Side-chain edits in a minibinder against a PemK/MazF family toxin

The binder covers a largely strand-built surface of a type II toxin-antitoxin system PemK/MazF family toxin from Eubacteriales. This surface takes in the target's N-terminal segment, a strand toward its C-terminus and an adjoining patch bearing a tyrosine and an isoleucine.

Target sequence: MVELKDGTLELTRGTVVYVRNENASGHVVNGIHPAVVIQNDIGNKYSPTVIVAFLTSKVKRLDMKTHVVLQNYDNLRVSVVKTEQMATIDKRDILSVVEKLRLEDMARVDVAVRVSLGLGVN

Starting binder sequence: QKMIVPARVLKNPSIMRRLFRNIVGDDDDDEEDDEEVDEFFSQYEAAVRSGASAAALARLFFREMRARQ

The predicted pose of the binder on its target:
């Protein structure tokens, strides 16, 4: 079921969105791409932008510490969160909200983000 | 779980076709849509031109998306 929204989409940490990427700098594909919100919820509420990590459906390297496999979601096929591919996105470029990550998956994303940013566990 | 799409996005068949490809298709290639997908989006576009409500468009899109998953 697709639910209508009259206003701005409500975004929280762990929300999976489709974003329009109109910035064609470098090798970034101009198009619609899935991503997960990794920004804190105060920023999500008050900032005109959100920080995301991009998803891919190509499951190539299962041993990467910066990648998290997502499966068993109704509105998202098997996907990999690539936490090394972070971006700041204008909220106006968010086209839809498709899922909210389960807590166990988001916990794995949190670990992977720390790896991607060089923030050790020790 | 409910997918949420703003009314302005639902009324843009070009964006909705691209969204459909990302949800049900392979997003690493520029694959041609099959004849059934093309026919569906011809129907969808006609519904937009004839003034179908956002709610009707959402039901049409979601039913087709589910049929292909």
């Amino acid at each position: 079921m697709v639910e209508l929204k009259d206003g701005t989409l409500e975004l929280t940490r762990g929300t999976v969105v489709y974003v329009r990427n109109e910035n064609a700098s470098g090798h970034v594909v101009n198009g619609i791409h899935p991503a997960v919100v990794i920004q804190n919820d105060i920023g999500n509420k008050y900032s005109p932008t959100v920080i995301v990590a991009f998803l891919t459906s190509k499951v190539k390297r299962l041993d990467m510490k910066t990648h998290v496999v997502l499966q068993n979601y109704d509105n998202l096929r098997v996907s990999v969160v690539k936490t090394e591919q972070m971006a700041t996105i204008d909220k106006r470029d968010i086209l839809s909200v498709v899922e909210k990550l389960r807590l166990e998956d988001m916990a794995r994303v949190d670990v992977a983000v720390r790896v991607s940013l060089g923030l050790g566990v020790n | 779980q409910k997918m949420i799409v703003p009314a302005r996005v639902l009324k843009n068949p070009s964006i909705m076709r691209r969204l459909f490809r990302n949800i049900v298709g392979d997003d690493d290639d520029d694959e041609e849509d099959d004849e059934e997908v093309d026919e569906f989006f011809s129907q969808y576009e006609a519904a937009v031109r004839s003034g179908a409500s956002a709610a009707a468009l959402a039901r049409l899109f979601f039913r087709e998306m589910r049929a292909r998953q």

The 69-residue binder sets a short strand between target Glu3 and Val97, hydrogen bonding to the backbone of both. Its second helix lies over target Tyr18 and Ile32, and its fourth over the target's N-terminus. All structures and outcomes here are computed, and no binding has been measured. Each round edits the parent sequence, meaning the best design so far, and is compared with it.

Round 1 makes the edit M3R. Met3, in the binder's strand, rests against target Val98 and pairs through its backbone with target Met1 and Glu3. For this binder, the edit is predicted to hinder binding. The variant has no reliable placement on the target, perhaps because a charged side chain is poorly suited to covering a valine.

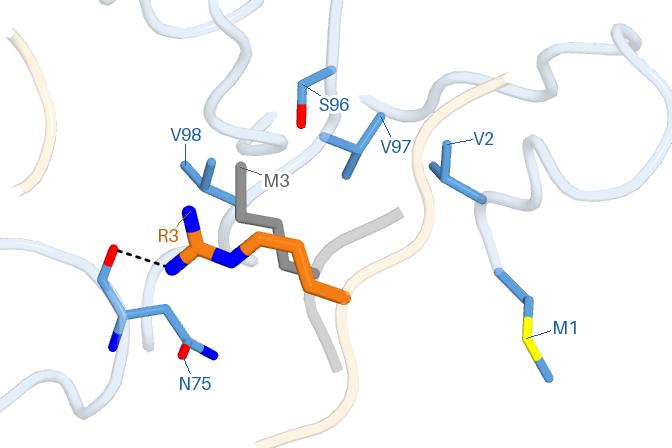
M3R beside target Met1, Val2 and Val98, with the old side chain in gray, the new one in orange and target residues in blue. Here and below, any dashes link polar atoms that lie close in one sampled model; the text follows the consensus of the predictions, so the two can differ.

Round 2 evaluates A58L in the binder's fourth helix, where Ala58 touches target Val2. The result is expected to bind about as tightly as the parent sequence, which is retained. Leu58 reaches target Leu4 as well as Val2, while binder Asn22 loses a hydrogen bond to target Tyr18. There seems to be room for more bulk, but little reward.

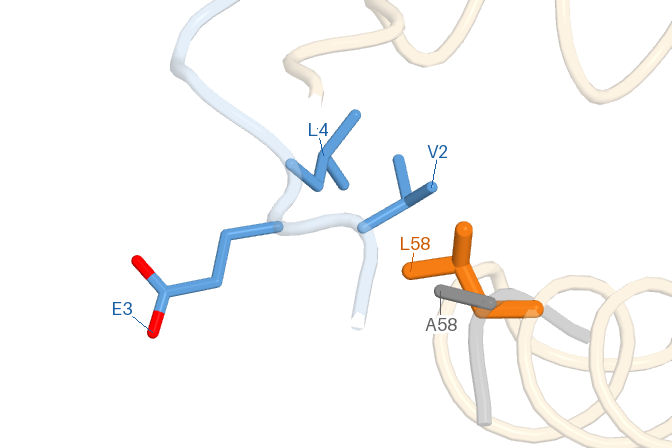
A58L with target Val2, Glu3 and Leu4.

Round 3 combines P6W and N22I. Binder Pro6, just after the strand, leans on target Leu9, and Asn22 in the second helix lies against target Tyr18 with a backbone hydrogen bond to it. The pair probably impairs binding, according to the model. No dependable complex emerges. Tryptophan may crowd the strand's exit, or branched isoleucine may sit badly in the helix, but the effects cannot be separated.

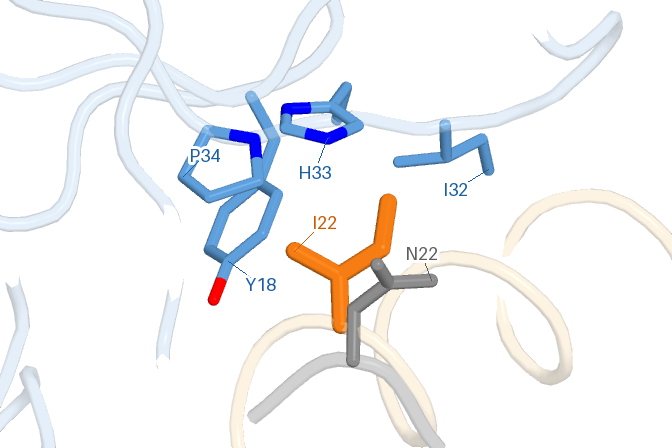
N22I near target Tyr18 and Ile32, with the variant laid onto the parent's pose.

Round 4 introduces R18H in the binder's second helix. Arg18 contacts target Ile32 and lies near the like charge of target Arg20. The edit is predicted to be binding-neutral and is not kept. His18 preserves the Ile32 contact without the charge pairing, which suggests that this repulsion costs little.

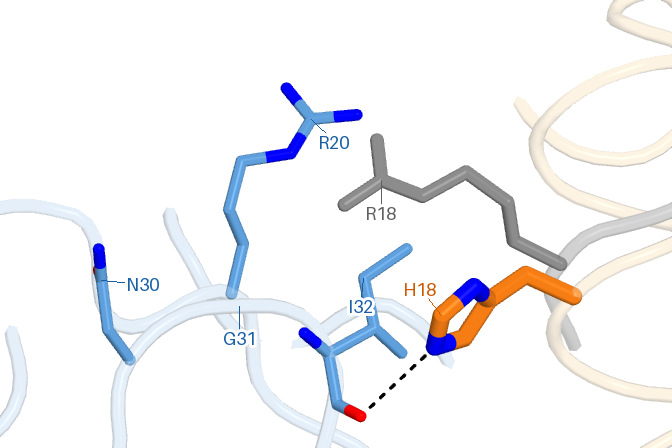
R18H with target Arg20 and Ile32.

Round 5 examines V5S. Val5, in the binder's strand, meets the side chain of target Val2 and hydrogen bonds to the backbone of Glu3. The variant is computed to be a looser binder than the parent sequence. Its position on the target is uncertain. Serine offers less nonpolar surface and favors strands less than valine, and either could weaken the pairing.

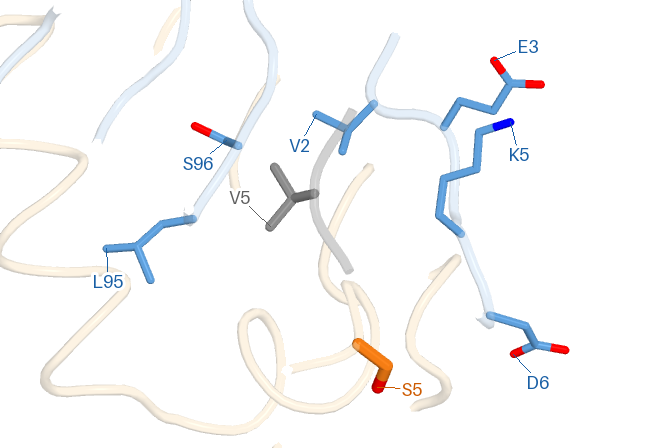
V5S near target Val2 and Glu3, with the variant superposed on the parent's pose.

Round 6 joins V5S, at the same strand position, to A54L in the binder's fourth helix, where Ala54 touches target Leu4. Together they are expected to impair binding. Again the model finds no trustworthy arrangement. The serine alone already does this, so Leu54 offers no rescue and its own effect remains unknown.

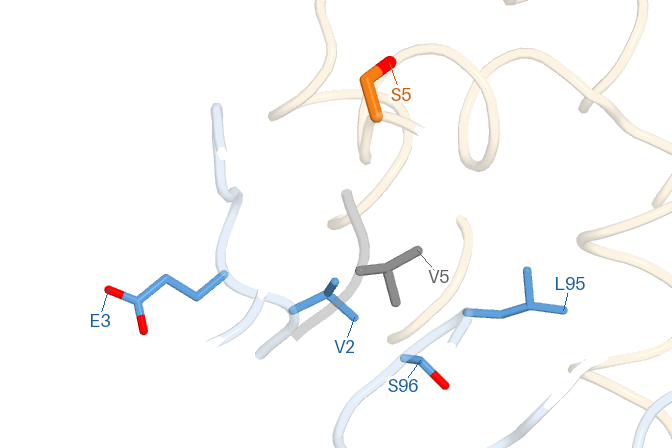
V5S from the double edit, superposed on the parent's pose, with target Val2, Glu3, Leu95 and Ser96.

Round 7 makes R8F in the binder's first helix, where Arg8 only grazes target Arg92 and Ile94. In the prediction the edit is neutral for binding, and it is set aside. Phe8 finds no lasting partner on the target, so the ring presumably has nothing to bury itself against.

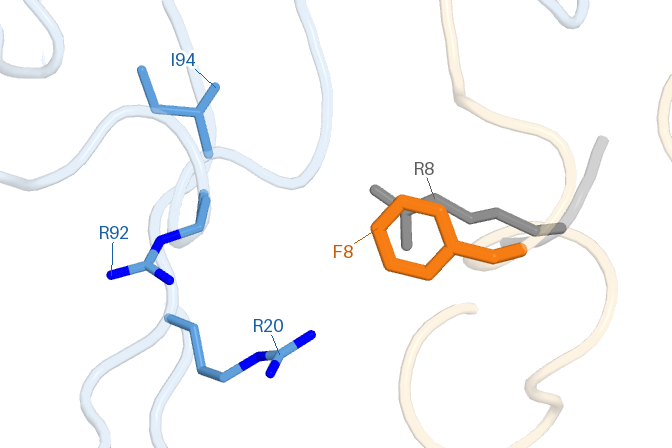
R8F with target Arg20, Arg92 and Ile94.

Round 8 evaluates D28S in the binder's acidic loop, where Asp28 forms a salt bridge with target Lys58. The variant is predicted to bind more tightly than the parent sequence and replaces it. Ser28 has no steady contact with the target, but the strand pairing shifts along the target by two residues. Binder Met3 now pairs with target Glu3 and Lys5, and binder Val5 with target Lys5 and Gly7. The new register may account for the gain, although the contacts do not explain how a loop edit produces it.

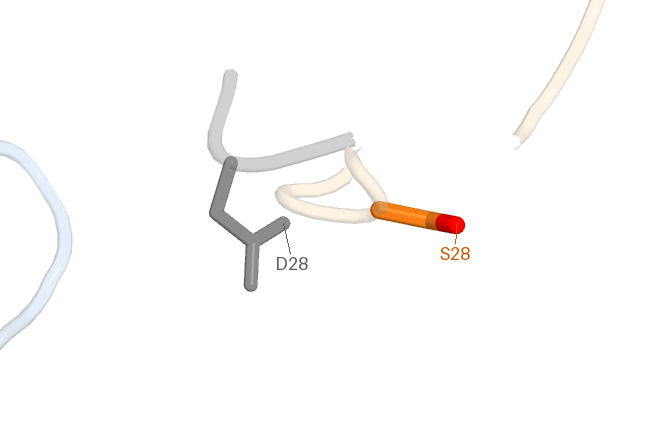
D28S, with the old binder laid onto the new pose and no target residue close enough to be drawn.

Round 9 introduces V5Y. In the shifted register, the side chain of binder Val5 sits against target Leu4. The edit is predicted to impair binding severely. The variant cannot be placed with confidence. Taken with the serine result, this suggests that the site needs a compact nonpolar group, and that tyrosine is too large.

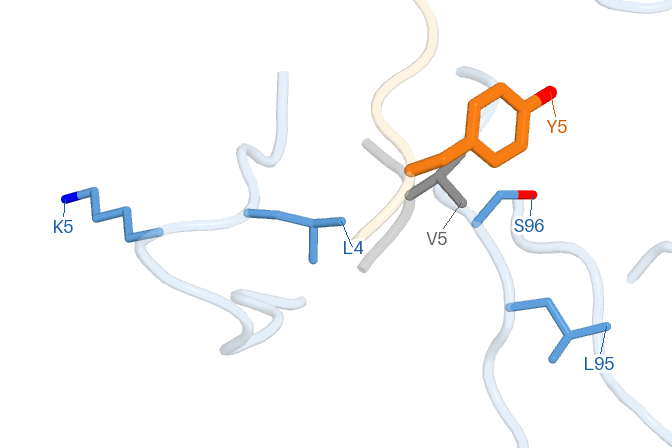
V5Y with target Leu4, Lys5, Leu95 and Ser96.

Round 10 pairs M3I with V5E in the binder's strand. Met3 now touches target Leu4, Asn75 and Val98, and Val5 shares the Leu4 contact. The combination is computed to hinder binding greatly. No well-defined complex results. A carboxylate against leucine is a plausible cause, given the other edits at position 5, but this round alone cannot assign the loss.

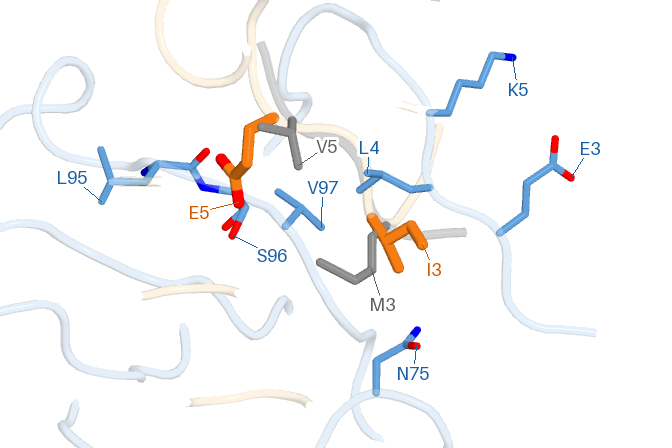
M3I and V5E near target Leu4, Asn75 and Val97, with the variant laid onto the parent's pose.

Round 11 examines I4W. Binder Ile4, in mid-strand, contacts target Lys5, Gly7 and Leu9 and hydrogen bonds to the backbone of Val97. The model makes this variant a looser binder than the parent sequence. Trp4 keeps Lys5 and the Val97 pairing and also leans on Val97, but gives up Gly7 and Leu9. Binder Met3 loses its hold on target Leu4 and Lys5, so the large ring probably disturbs the neighboring pairing.

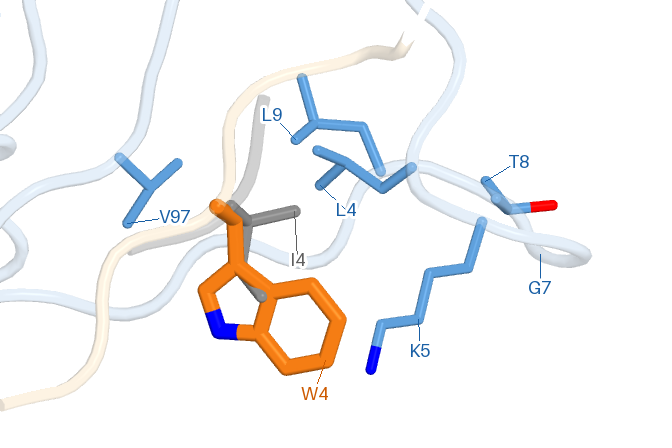
I4W with target Lys5, Gly7, Leu9 and Val97.

Round 12 makes F62K in the binder's fourth helix, where Phe62 covers target Val2, Glu3 and Leu4. The edit probably makes no difference to binding, by prediction, and is not carried forward. Lys62 retains only the Glu3 contact. The aromatic cover may be dispensable, or a positive charge near the glutamate may offset its loss.

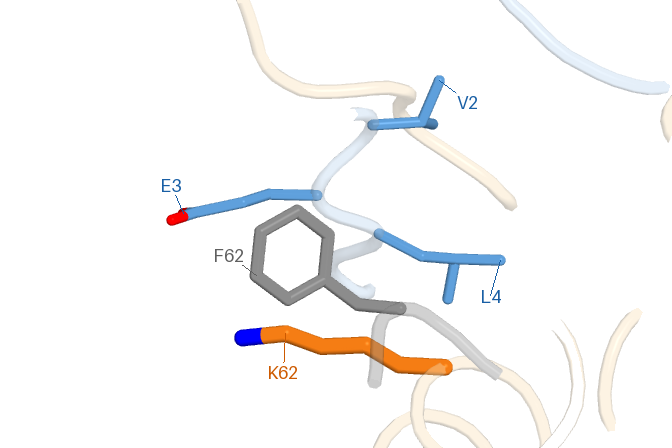
F62K with target Val2, Glu3 and Leu4.

Round 13 introduces A58G in the same helix, where binder Ala58 now rests on target Leu4. This edit is expected to hinder binding. Gly58 scarcely reaches Leu4, and binder Val5 loses its backbone bond to target Gly7. Since leucine is tolerated here in the earlier parent, the likely problem is having no side chain at all, which removes packing and can loosen a helix.

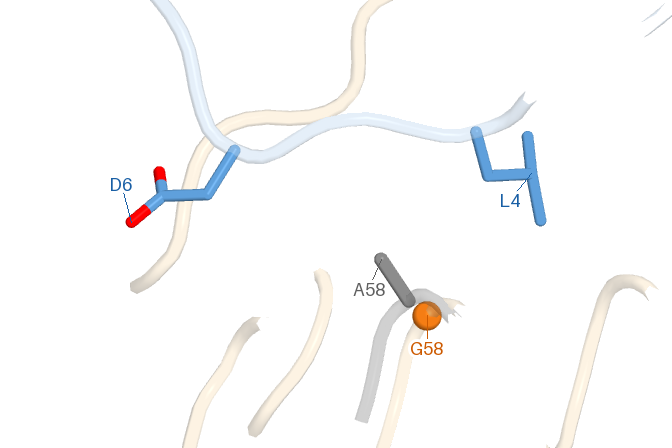
A58G with target Leu4 and Asp6.

Round 14 evaluates K2R with I4L. Binder Lys2, just before the strand, touches target Glu3 and lies near the like charge of target Lys5, while binder Ile4 sits against target Lys5, Gly7 and Leu9. The variant is predicted to bind more loosely than the parent sequence. It has no dependable pose. Arginine preserves the repulsion and leucine lacks isoleucine's strand-favoring branch, but neither edit is tested alone.

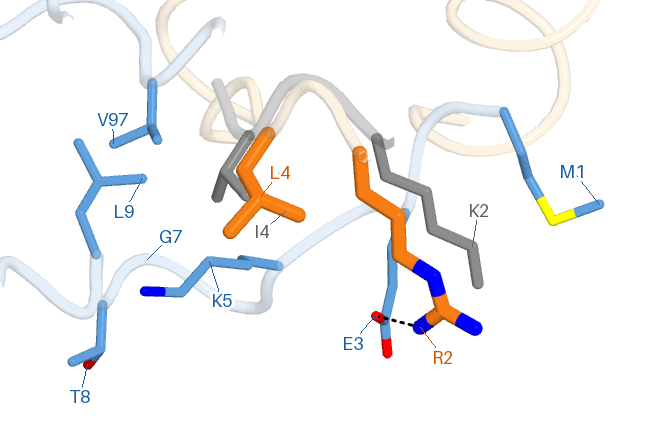
K2R and I4L with target Glu3, Lys5, Gly7 and Leu9.

Round 15 makes M3I by itself, replacing the binder methionine that lies against target Leu4, Asn75 and Val98. The edit is predicted to improve binding greatly and enters the parent sequence. Ile3 keeps these contacts and the backbone pairing, and adds target Val2. Elsewhere, binder Arg8 settles against target Arg92 and binder Ala58 against target Lys5. A nonpolar side chain branched next to the backbone probably steadies the strand while filling the site. The result also points to V5E as the source of the loss in round 10.

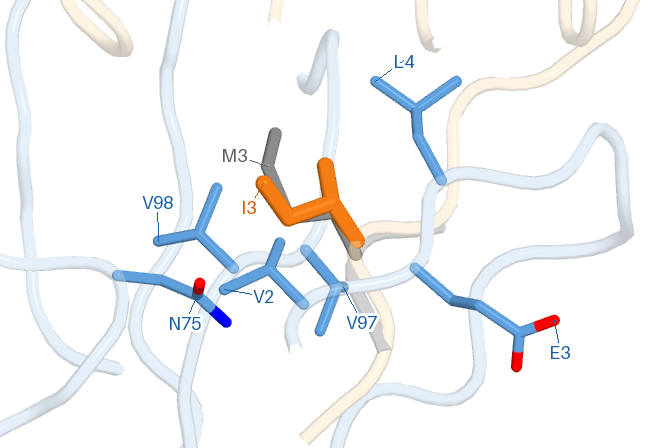
M3I with target Val2, Leu4, Asn75 and Val98.

Round 16 combines K2P and N22A. Binder Lys2 touches target Glu3 and Lys5, close to the latter's positive charge, and binder Asn22 contacts and hydrogen bonds to target Tyr18. The pair is computed to help binding, and both edits are kept. Pro2 touches the same target residues without the repulsion. Ala22 forgoes the hydrogen bond but meets target Ile32 as well as Tyr18. Charge relief, a stiffer entry to the strand and alanine's preference for helices could each contribute, so neither edit can be credited alone.

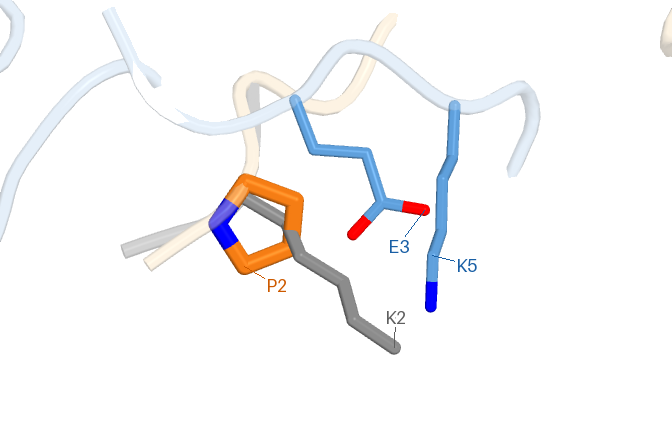
K2P with target Glu3 and Lys5.

The best design overall carries K2P, M3I, N22A and D28S. It has a confidently modelled interface and is predicted to bind far better than the starting design.

Final binder sequence: QPIIVPARVLKNPSIMRRLFRAIVGDDSDDEEDDEEVDEFFSQYEAAVRSGASAAALARLFFREMRARQ

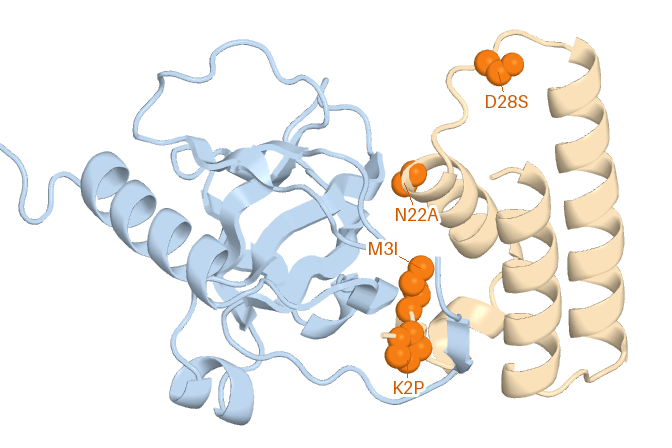
The whole final complex, with the target in pale blue, the binder in pale orange and side chains that differ from the start as orange spheres.

For this target, the predictions favor a binder strand at positions 3 to 5 that pairs with the backbone of target Glu3, Lys5 and Gly7 on one side and Val97 on the other. Its preferred side chains are nonpolar and branched next to the backbone: Ile3 against target Leu4 and Val98, Ile4 against Gly7 and Leu9, and Val5 against Leu4. Arginine at 3, tryptophan at 4, and serine, tyrosine or glutamate at 5 are best avoided.

Around that strand, the predictions favor proline at binder position 2, beside target Lys5, together with alanine at 22, over target Tyr18 and Ile32. Serine is preferred to aspartate at binder position 28, despite the lost salt bridge. Binder position 58 does better with a side chain than with glycine, while positions 8, 18 and 62 tolerate the replacements tried with no predicted gain.